# Antibody Fv variants against a bacterial Smr domain-containing protein

Target, a bacterial Smr domain-containing protein (residues unprefixed): MKGASWESPEISPPSKILNIRKKRFEEAEDMLLNWLDDLDLHEIKKATVIHGKSGGVLREMTKKTLEKDKRVTDIKNHDEKGNASLGAMSFIMNSK

Starting Fv (heavy chain H: and light chain L:, each numbered sequentially): VH: EVQLVESGGGLVQPGGSLRLSCVASGFTFSKSEMNWVRQAPGKGLEWLSYISQDGNTKYYADSVKGRFTISRDNAKNSMYLQMNSLRAEDTAVYYCVRTGYKMSELDVAFFFDSWGQGTLVTVSS VL: DIVMTQSPLSLPVTPGEPASISCRSSQSLLDGGANILDWYLQKPGQSPQLLIYLASKRFSGVPDRFSGSGSGTDFTLKISRVEAEDVGVYYCMQDYGPSTFGQGTRLEIK

Backbone model:
């Protein structure tokens, strides 16, 4: 867009993988929400959240957050055989 | 060629303090969760502490909580363990340990995949 | 904390013979179909090395004579034919909660 700001730090794209494993609930939720906005801004389509397996708190928060975001579709949170033993979720980001 | 090199061990009196360092190479340190694990002479392994990639989440075993502090400096590829109020029971080899992971599709496993050679801390009067 | 209990604590074995090590946890390690239980080997004079993760999956480079099994609170590490290089102390570890290790099983050549 603006060629004169090619070295600007704010144009660096976010990672397609966010790792929130073992984070406290509130920090993890903030990280996820901010990251979703960054994905939208940079038009990243496919992304994955690593939330870990133990306890299920971050898994449930991740699921709820993705389900509430109208830009998010095609949430996958189980393996090919339907087992919910996964430590991650993937999704499609539909930016405008 | 992942390498973790501990340093800072030595002889210290009870009640004293010591700071251990771990320098990492061969991987992207800032993207790795890290741990300290110790082993008293002739005894088993004891996990002590965890630090997240960004350094903002830390956990401690009850045996060291309040006395030990984990930290990291991602610009220097280094992790630290500040040990205060040392006791004879803290005599051990201290290992710097990386939590690695393996992801196949969405199935993710975490494990201690890289261990340093350890540094000996002796607490004796 | 989750207590991990290994048996036996000492295991002398003749080379070529099988070996079996038991590990029990004070609570279930099962989370969504996966058991959060790893096995480590510490050879004499060396740092520990990972053998098995998620109870049954061999880590890269680990010989197929090593196998893990079990679920919930009961886990077993088996070596189908012990070799001299297998000497050392075997630890199970849970990472369901804050990490804790079993007390170790010393495997020796008889």
């Amino acid at each position: 867009m603006k060629g004169a700001s090619w070295e600007s730090p704010e144009i660096s794209p976010p990672s397609k993988i966010l790792n929130i494993r073992k984070k406290r609930f509130e920090e993890a939720e903030d990280m996820l929400l901010n990251w979703l906005d960054d994905l939208d801004l940079h038009e990243i389509k496919k992304a994955t959240v690593i939330h870990g397996k133990s306890g299920g708190v971050l898994r449930e928060m991740t699921k709820k957050t993705l389900e509430k975001d109208k830009r998010v579709t095609d949430i996958k949170n189980h393996d090919e055989k339907g087992n919910a033993s996964l430590g991650a979720m993937s999704f499609i980001m539909n930016s405008k | 060629e992942v390498q973790l090199v501990e340093s800072g061990g030595g002889l210290v009196q009870p009640g004293g303090s010591l700071r251990l360092s771990c320098v990492a190479s061969g991987f992207t340190f800032s993207k790795s969760e890290m741990n300290w694990v110790r082993q008293a002479p002739g005894k088993g392994l004891e996990w002590l502490s965890y630090i997240s990639q960004d350094g903002n989440t830390k956990y401690y075993a009850d045996s060291v909580k309040g006395r030990f502090t984990i930290s990291r400096d991602n610009a220097k590829n280094s992790m630290y363990l500040q040990m205060n109020s040392l006791r004879a029971e803290d005599t051990a080899v201290y290992y710097c340990v990386r939590t690695g992971y393996k992801m196949s599709e969405l199935d993710v496993a975490f494990f201690f995949d890289s261990w340093g050679q350890g540094t000996l801390v002796t607490v004796s009067s | 904390d989750i207590v991990m209990t290994q048996s036996p604590l000492s295991l002398p074995v003749t080379p070529g013979e099988p070996a079996s090590i038991s590990c029990r946890s004070s609570q279930s390690l099962l989370d969504g179909g996966a058991n959060i239980l790893d096995w480590y080997l510490q050879k004499p004079g060396q740092s520990p090395q990972l053998l098995i993760y998620l109870a049954s999956k061999r880590f890269s480079g680990v010989p197929d004579r090593f196998s893990g099994s079990g679920s919930g609170t009961d886990f077993t590490l088996k070596i189908s034919r012990v070799e001299a290089e297998d000497v050392g102390v075997y630890y199970c570890m849970q990472d369901y909660g804050p990490s804790t290790f079993g007390q170790g099983t010393r495997l020796e050549i008889k």

All structures and binding effects are model predictions, and experiments might show otherwise.

## 1. H:N56A, H:Y59L and H:V108I

In CDR-H2, H:N56 grazed K23 and E27, and H:Y59 hydrogen-bonded to the K22 backbone. In CDR-H3, H:V108 met G87 and bonded through its backbone to K53. Predicted binding was reduced. H:I108 additionally reached I50 and A88, but the L:D95–R21 salt bridge disappeared. H:L59 touched K22 without a hydrogen bond, so losing the tyrosine hydroxyl may have contributed.

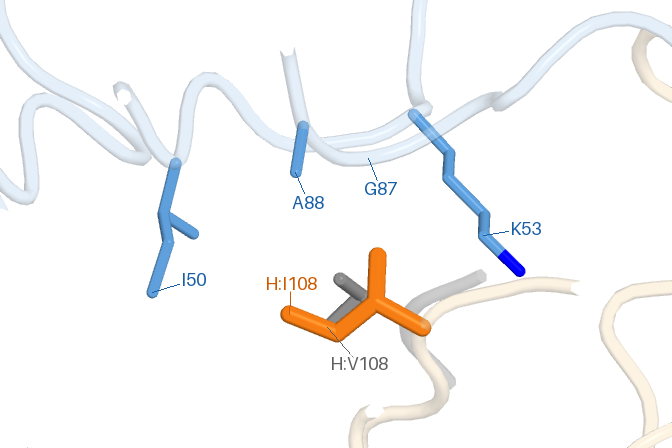
H:V108I near I50, K53, G87 and A88, with the old side chain gray, the new one orange and target residues blue. Only one of the repeated predictions is pictured each time, with dashes for its possible hydrogen bonds; the text goes by what most predictions agree on, which may be fewer bonds.

## 2. H:T57W, H:F110Y and L:D95Y

H:T57 rested against K23 and H:F110 against R21 and I50, while L:D95 formed salt bridges with R21 and K22. Predicted affinity was much lower, with no reliable binding mode. Added bulk or loss of the acid facing these basic residues could be responsible.

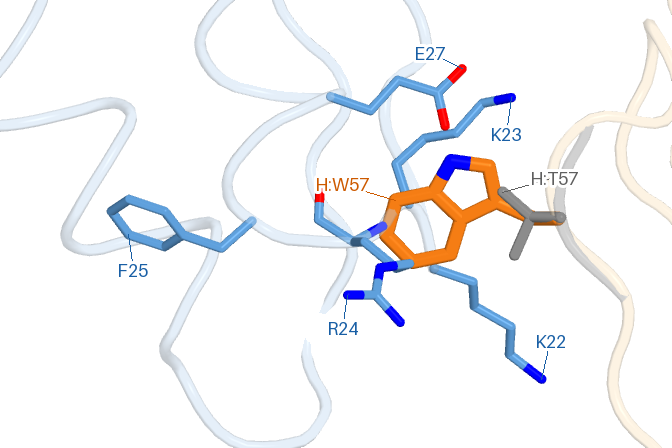
H:T57W, overlaid on the earlier pose, near K22, K23, R24 and E27.

## 3. H:M103F, H:V108I and L:Y96L

H:M103 contacted I50, H:V108 lay beside K53 and G87, and the L:Y96 backbone bonded to S54. Predicted binding was essentially unchanged. H:F103 spread across the strand residues I17, T48 and I50, H:I108 again reached I50 and A88, and L:L96 kept the backbone bond. Loss of the L:D95–K22 salt bridge may have offset the extra packing.

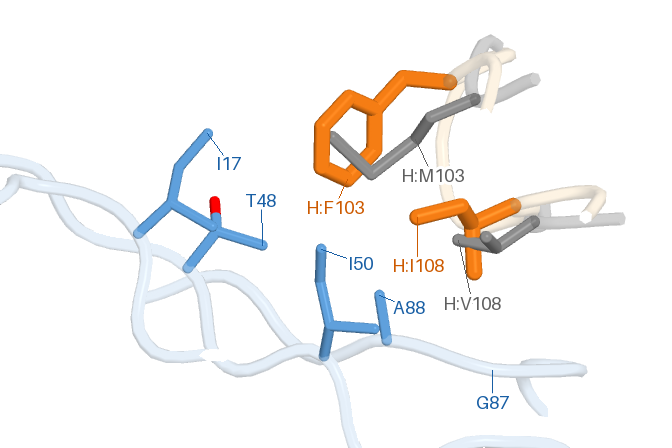
H:V108I and H:M103F near I17, T48, I50, G87 and A88.

## 4. H:V108W and L:D31Y

H:V108 bonded to K53, while L:D31 in CDR-L1 contacted K53 and hydrogen-bonded to the S54 backbone. The predicted effect was negative. H:W108 covered T48, I50 and A88, and L:Y31 still touched K53, but both hydrogen bonds vanished. Aromatic bulk apparently compensated poorly for polar contacts with this target loop.

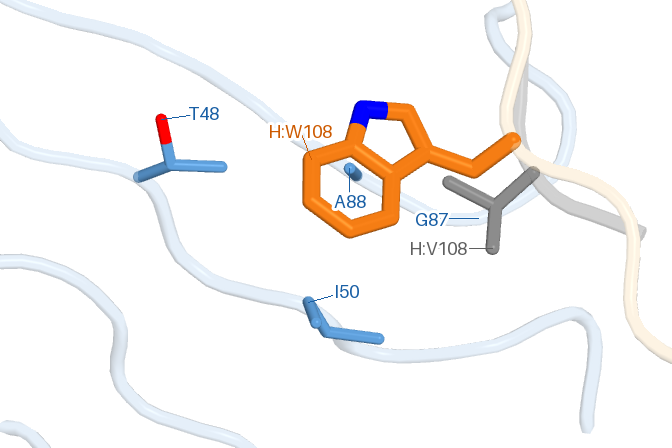
H:V108W near T48, I50, G87 and A88.

## 5. H:S52T and H:F110N

H:S52 hydrogen-bonded to K23, and H:F110 lay against R21 and I50. Predicted binding was sharply reduced, and the complex could not be placed confidently. Asparagine probably could not replace the ring's nonpolar surface, although threonine's extra methyl may also have interfered.

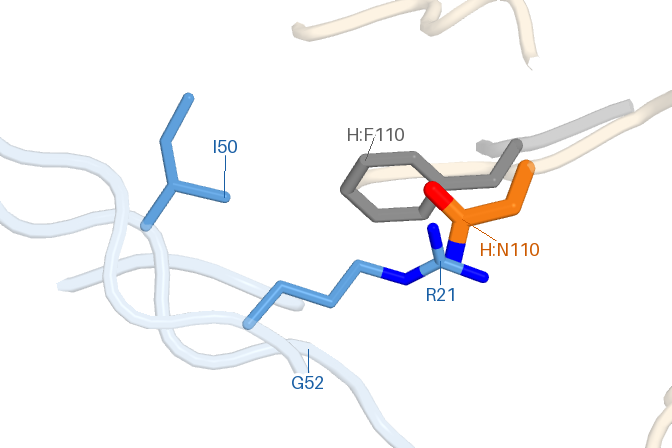
H:F110N, overlaid on the earlier pose, near R21, I50 and G52.

## 6. H:D107G and L:A34G

H:D107 formed a salt bridge with K53 and contacted L86, while L:A34 only brushed K53 and S85. Predicted affinity was higher, making this the best design so far.

The pose shifted, and neither glycine made substantial contact. Instead, H:L106 gained a backbone-to-backbone hydrogen bond with L86, and L:D31 gained L86 contact and another bond to S54. Removing side chains plausibly let the loops settle around L86, outweighing the lost salt bridge and K53 packing. Neither replacement can be credited alone.

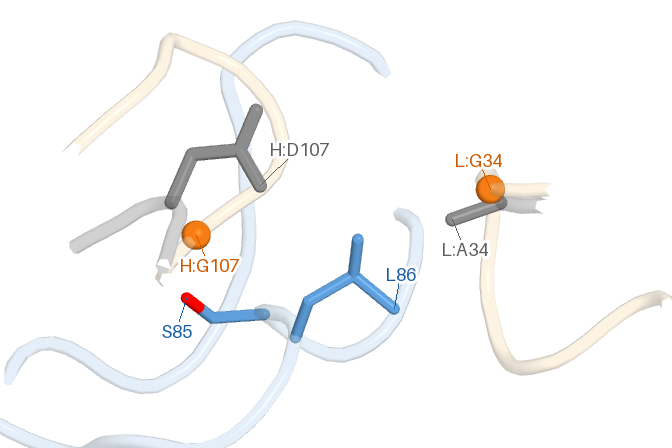
H:D107G and L:A34G near S85 and L86, with the old binder overlaid on the new pose.

## 7. H:S104T, H:E105D and L:L54I

In the glycine-containing design, H:S104 had no persistent target contact, H:E105 grazed D79, and L:L54 in CDR-L2 touched L86. Predicted binding improved, and this variant became the best design so far. The new residues behaved like their predecessors, while L:D31 gained packing against K53 and S54. A subtle loop adjustment is possible, but the contacts do not identify the cause.

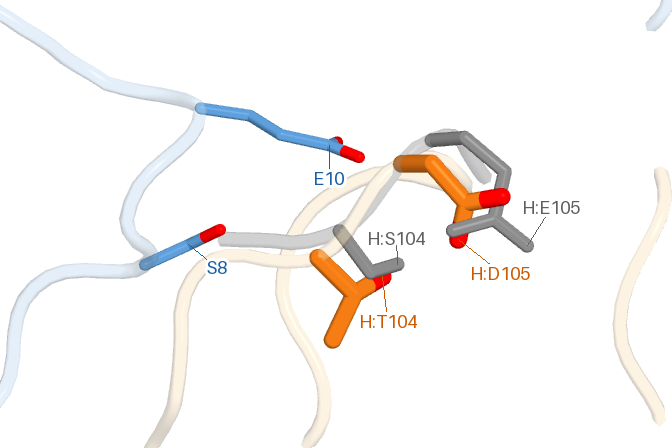
H:E105D and H:S104T with target S8 and E10.

## 8. H:K31D, H:E33H and L:G97R

H:E33 in CDR-H1 hydrogen-bonded to N19 and formed a salt bridge with R21. H:K31 had no lasting contact, and L:G97 skimmed K53. The predicted effect was strongly negative, leaving no dependable pose. Removing an acid from R21 and placing arginine near K53 both probably worked against this basic surface.

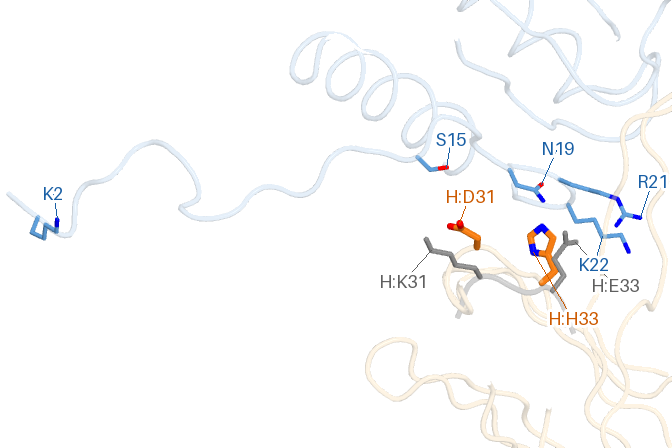
H:E33H and H:K31D near N19, R21 and K22.

## 9. H:E33G, H:Y59R and H:V108L

H:E33 engaged N19 and R21, H:Y59 held K22, and H:V108 now touched A88 and shared a backbone bond with L86. Predicted affinity was far lower, and the binding mode was unresolved. Glycine removed the carboxylate while arginine brought positive charge toward K22, a likely penalty whatever the leucine contributed.

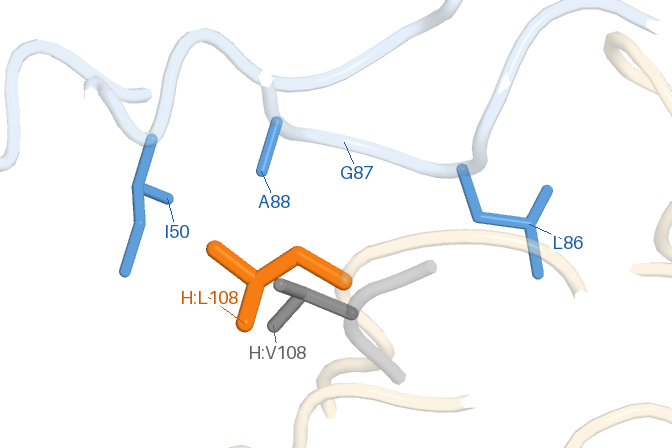
H:V108L, overlaid on the earlier pose, near I50, L86, G87 and A88.

## 10. H:N56D, H:G107I and L:G34Y

H:N56 lightly touched K23, R24 and E27, and both glycines sat at the edge of L86. Predicted binding was reduced. H:I107 and L:Y34 contacted L86 and D79, the tyrosine hydrogen-bonding to the latter, but H:L106 lost its L86 packing. H:D56 lay close to the like-charged E27. Crowding and repulsion may have outweighed the new contacts.

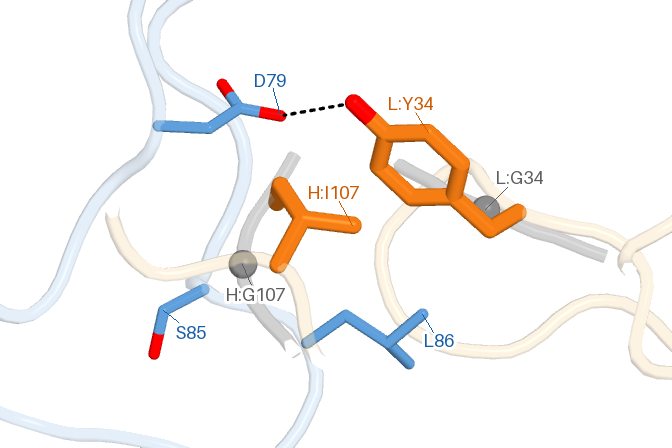
H:G107I and L:G34Y near D79, S85 and L86.

## 11. H:Y50I, L:D31I and L:Y96F

H:Y50 lay against K22, L:D31 hydrogen-bonded to S54 and touched K53 and L86, and L:Y96 engaged K53. Predicted affinity was much lower, with no convincing placement. All the replacements removed polar groups, and isoleucine's inability to reproduce the aspartate's side-chain bonding is one plausible cause.

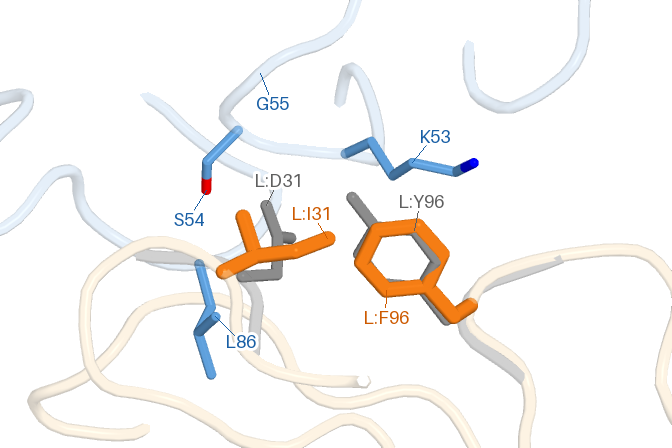
L:D31I and L:Y96F, overlaid on the earlier pose, near K53, S54, G55 and L86.

## 12. H:G107L and L:G34Y

Both glycines made only glancing contact with L86. The predicted effect was negative. The new side chains reached L86, but the pose shifted, and H:L106 and L:I54 lost their packing against it. As in variant 10, filling this space appeared to displace existing partners, here without any change near E27.

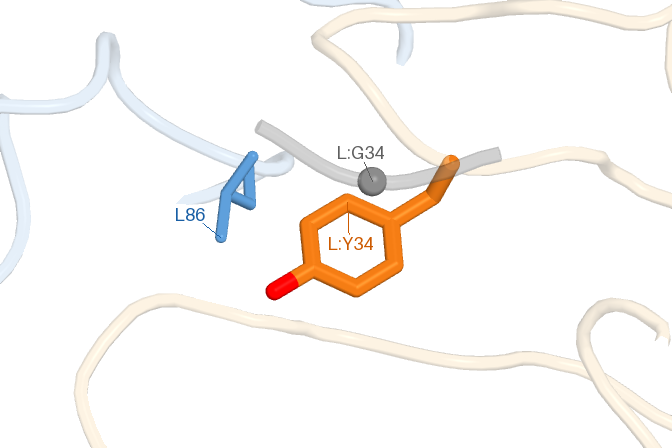
L:G34Y beside L86.

## 13. H:S32P and L:G32S

H:S32 brushed W6, and L:G32 brushed S54, N83 and A84. Predicted affinity was lower. L:S32 hydrogen-bonded to S54 and the A84 backbone, while H:P32 made no stable contact. H:L106 and L:I54 again lost L86 packing, suggesting that the new bonds came with a poorer overall fit. Proline may also have distorted CDR-H1.

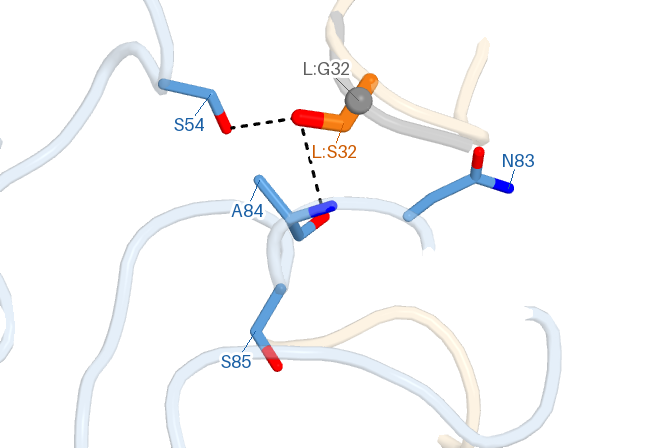
L:G32S near S54, N83, A84 and S85.

## 14. H:T99D, L:G33M and L:Y96R

H:T99 grazed R21, L:G33 grazed D79, N83 and A84, and L:Y96 lay against K53 with a backbone bond to it. Predicted binding was greatly reduced. H:D99 nevertheless gained a salt bridge with R21, and L:M33 contacted D79 and N83–S85. L:R96 kept only the backbone bond, and L:D31 lost L86. Positive charge near K53 or loss of glycine's flexibility might explain the decline.

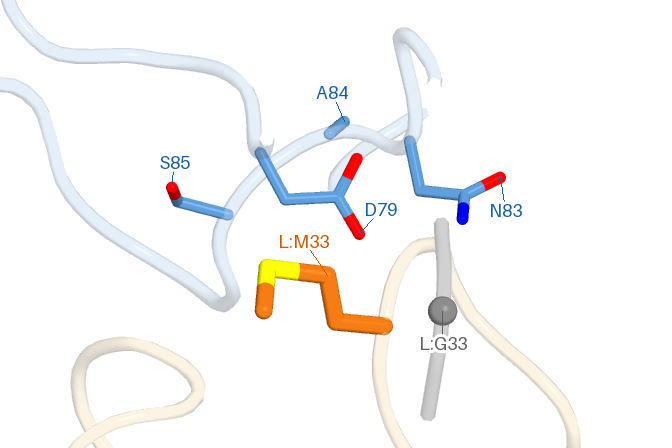
L:G33M near D79, N83, A84 and S85.

## 15. H:D105E, H:G107D and L:Y96L

H:D105 skimmed D79, H:G107 skimmed S85 and L86, and L:Y96 engaged K53. With both heavy-chain positions back at their starting residues, the predicted effect was negative. H:D107 did not recover its salt bridge, and L:L96 lost steady contact. The H:L106–L86 and L:D31–S54 bonds gained in variant 6 disappeared, consistent with glycine at H:107 supporting that arrangement.

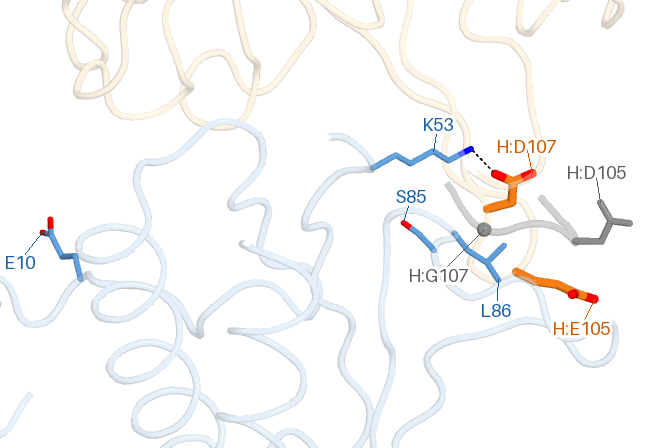
H:G107D and H:D105E with target E10, K53, S85 and L86.

## 16. H:Y50S and L:D95E

H:Y50 rested against K22, and L:D95 formed a salt bridge with R21. Predicted affinity was far lower. L:E95 paired with R21 and K22, and H:E33 also reached K22, but H:S50 scarcely touched it. Hydrogen bonds from H:E33 to N19 and from H:S52 and H:T57 to K23 were lost. The tyrosine ring may help position this target loop in a way that extra salt bridges cannot.

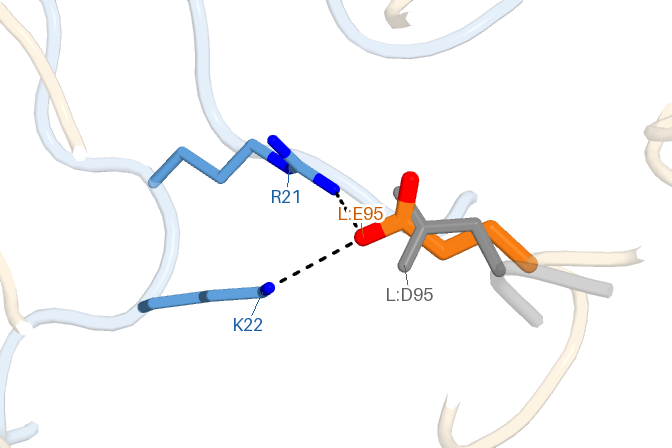
L:D95E near R21 and K22.

## 17. H:M103V and L:G33D

H:M103 lightly contacted I17 and T48, and L:G33 lay near D79, N83 and A84. The predicted effect was strongly negative. H:V103 lost stable contact and L:D33 touched N83, while H:L106 and L:I54 lost L86 packing. Together with variant 14, this suggested that L:33 tolerates side chains poorly, although neither variant isolated it.

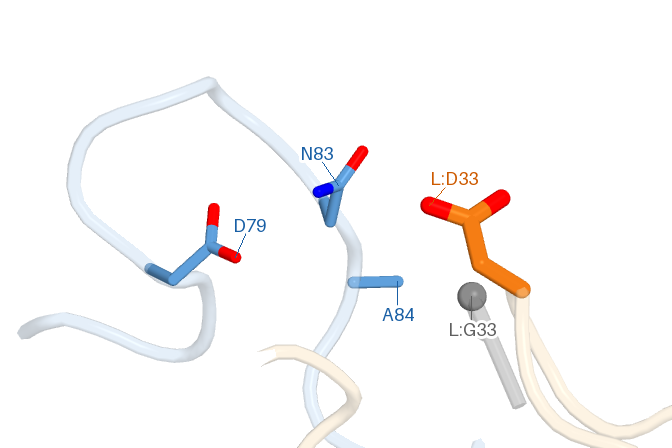
L:G33D near D79, N83 and A84.

## 18. H:E33K and H:D54R

H:E33 formed a salt bridge with R21, and H:D54 formed one with K23 while lying near E27. Predicted binding was severely reduced, and no credible pose emerged. Reversing both charges probably turned attraction to the basic loop into repulsion.

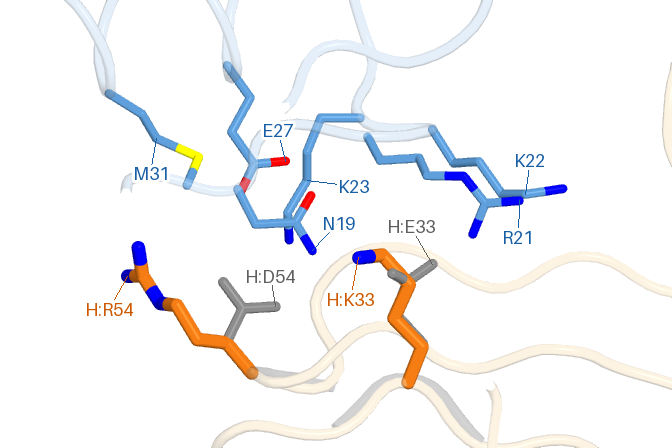
H:E33K and H:D54R, overlaid on the earlier pose, near N19, R21, K22, K23 and E27.

## Final design and target preferences

Variant 7 was the best overall, carrying H:S104T, H:E105D, H:D107G, L:A34G and L:L54I. Its predicted binding was greatly improved over the start, with moderate confidence in the modelled interface.

Final sequence: VH: EVQLVESGGGLVQPGGSLRLSCVASGFTFSKSEMNWVRQAPGKGLEWLSYISQDGNTKYYADSVKGRFTISRDNAKNSMYLQMNSLRAEDTAVYYCVRTGYKMTDLGVAFFFDSWGQGTLVTVSS VL: DIVMTQSPLSLPVTPGEPASISCRSSQSLLDGGGNILDWYLQKPGQSPQLLIYIASKRFSGVPDRFSGSGSGTDFTLKISRVEAEDVGVYYCMQDYGPSTFGQGTRLEIK

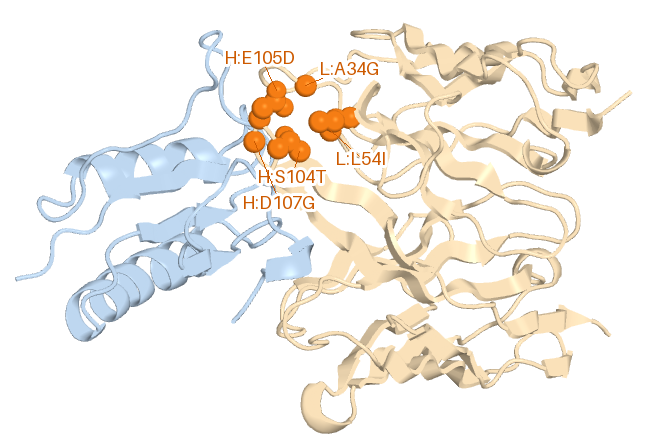
The final complex, with the target pale blue, the binder pale orange and side chains that differ from the start as orange spheres.

Because replacements were always combined, preferences at single positions remain inferences. At the basic R21–K23 loop, the predictions favor acids at H:33, H:54 and L:95, tyrosines at H:50 and H:59 against K22, and small hydroxyl residues at H:52 and H:57 for K23. They favor aromatics over I50, as with H:Y101 and H:F110, and keeping L:D31 and L:Y96 at K53 and S54.

Around L86, the predictions favor aliphatic side chains at H:106 and L:54, backbone hydrogen bonds from H:L106 and H:V108, and glycines at H:107 and L:32–34 that leave room for a close approach. They disfavor positive charge facing R21–K23 or K53, added negative charge beside E27, and bulk that gains local contacts while displacing existing ones.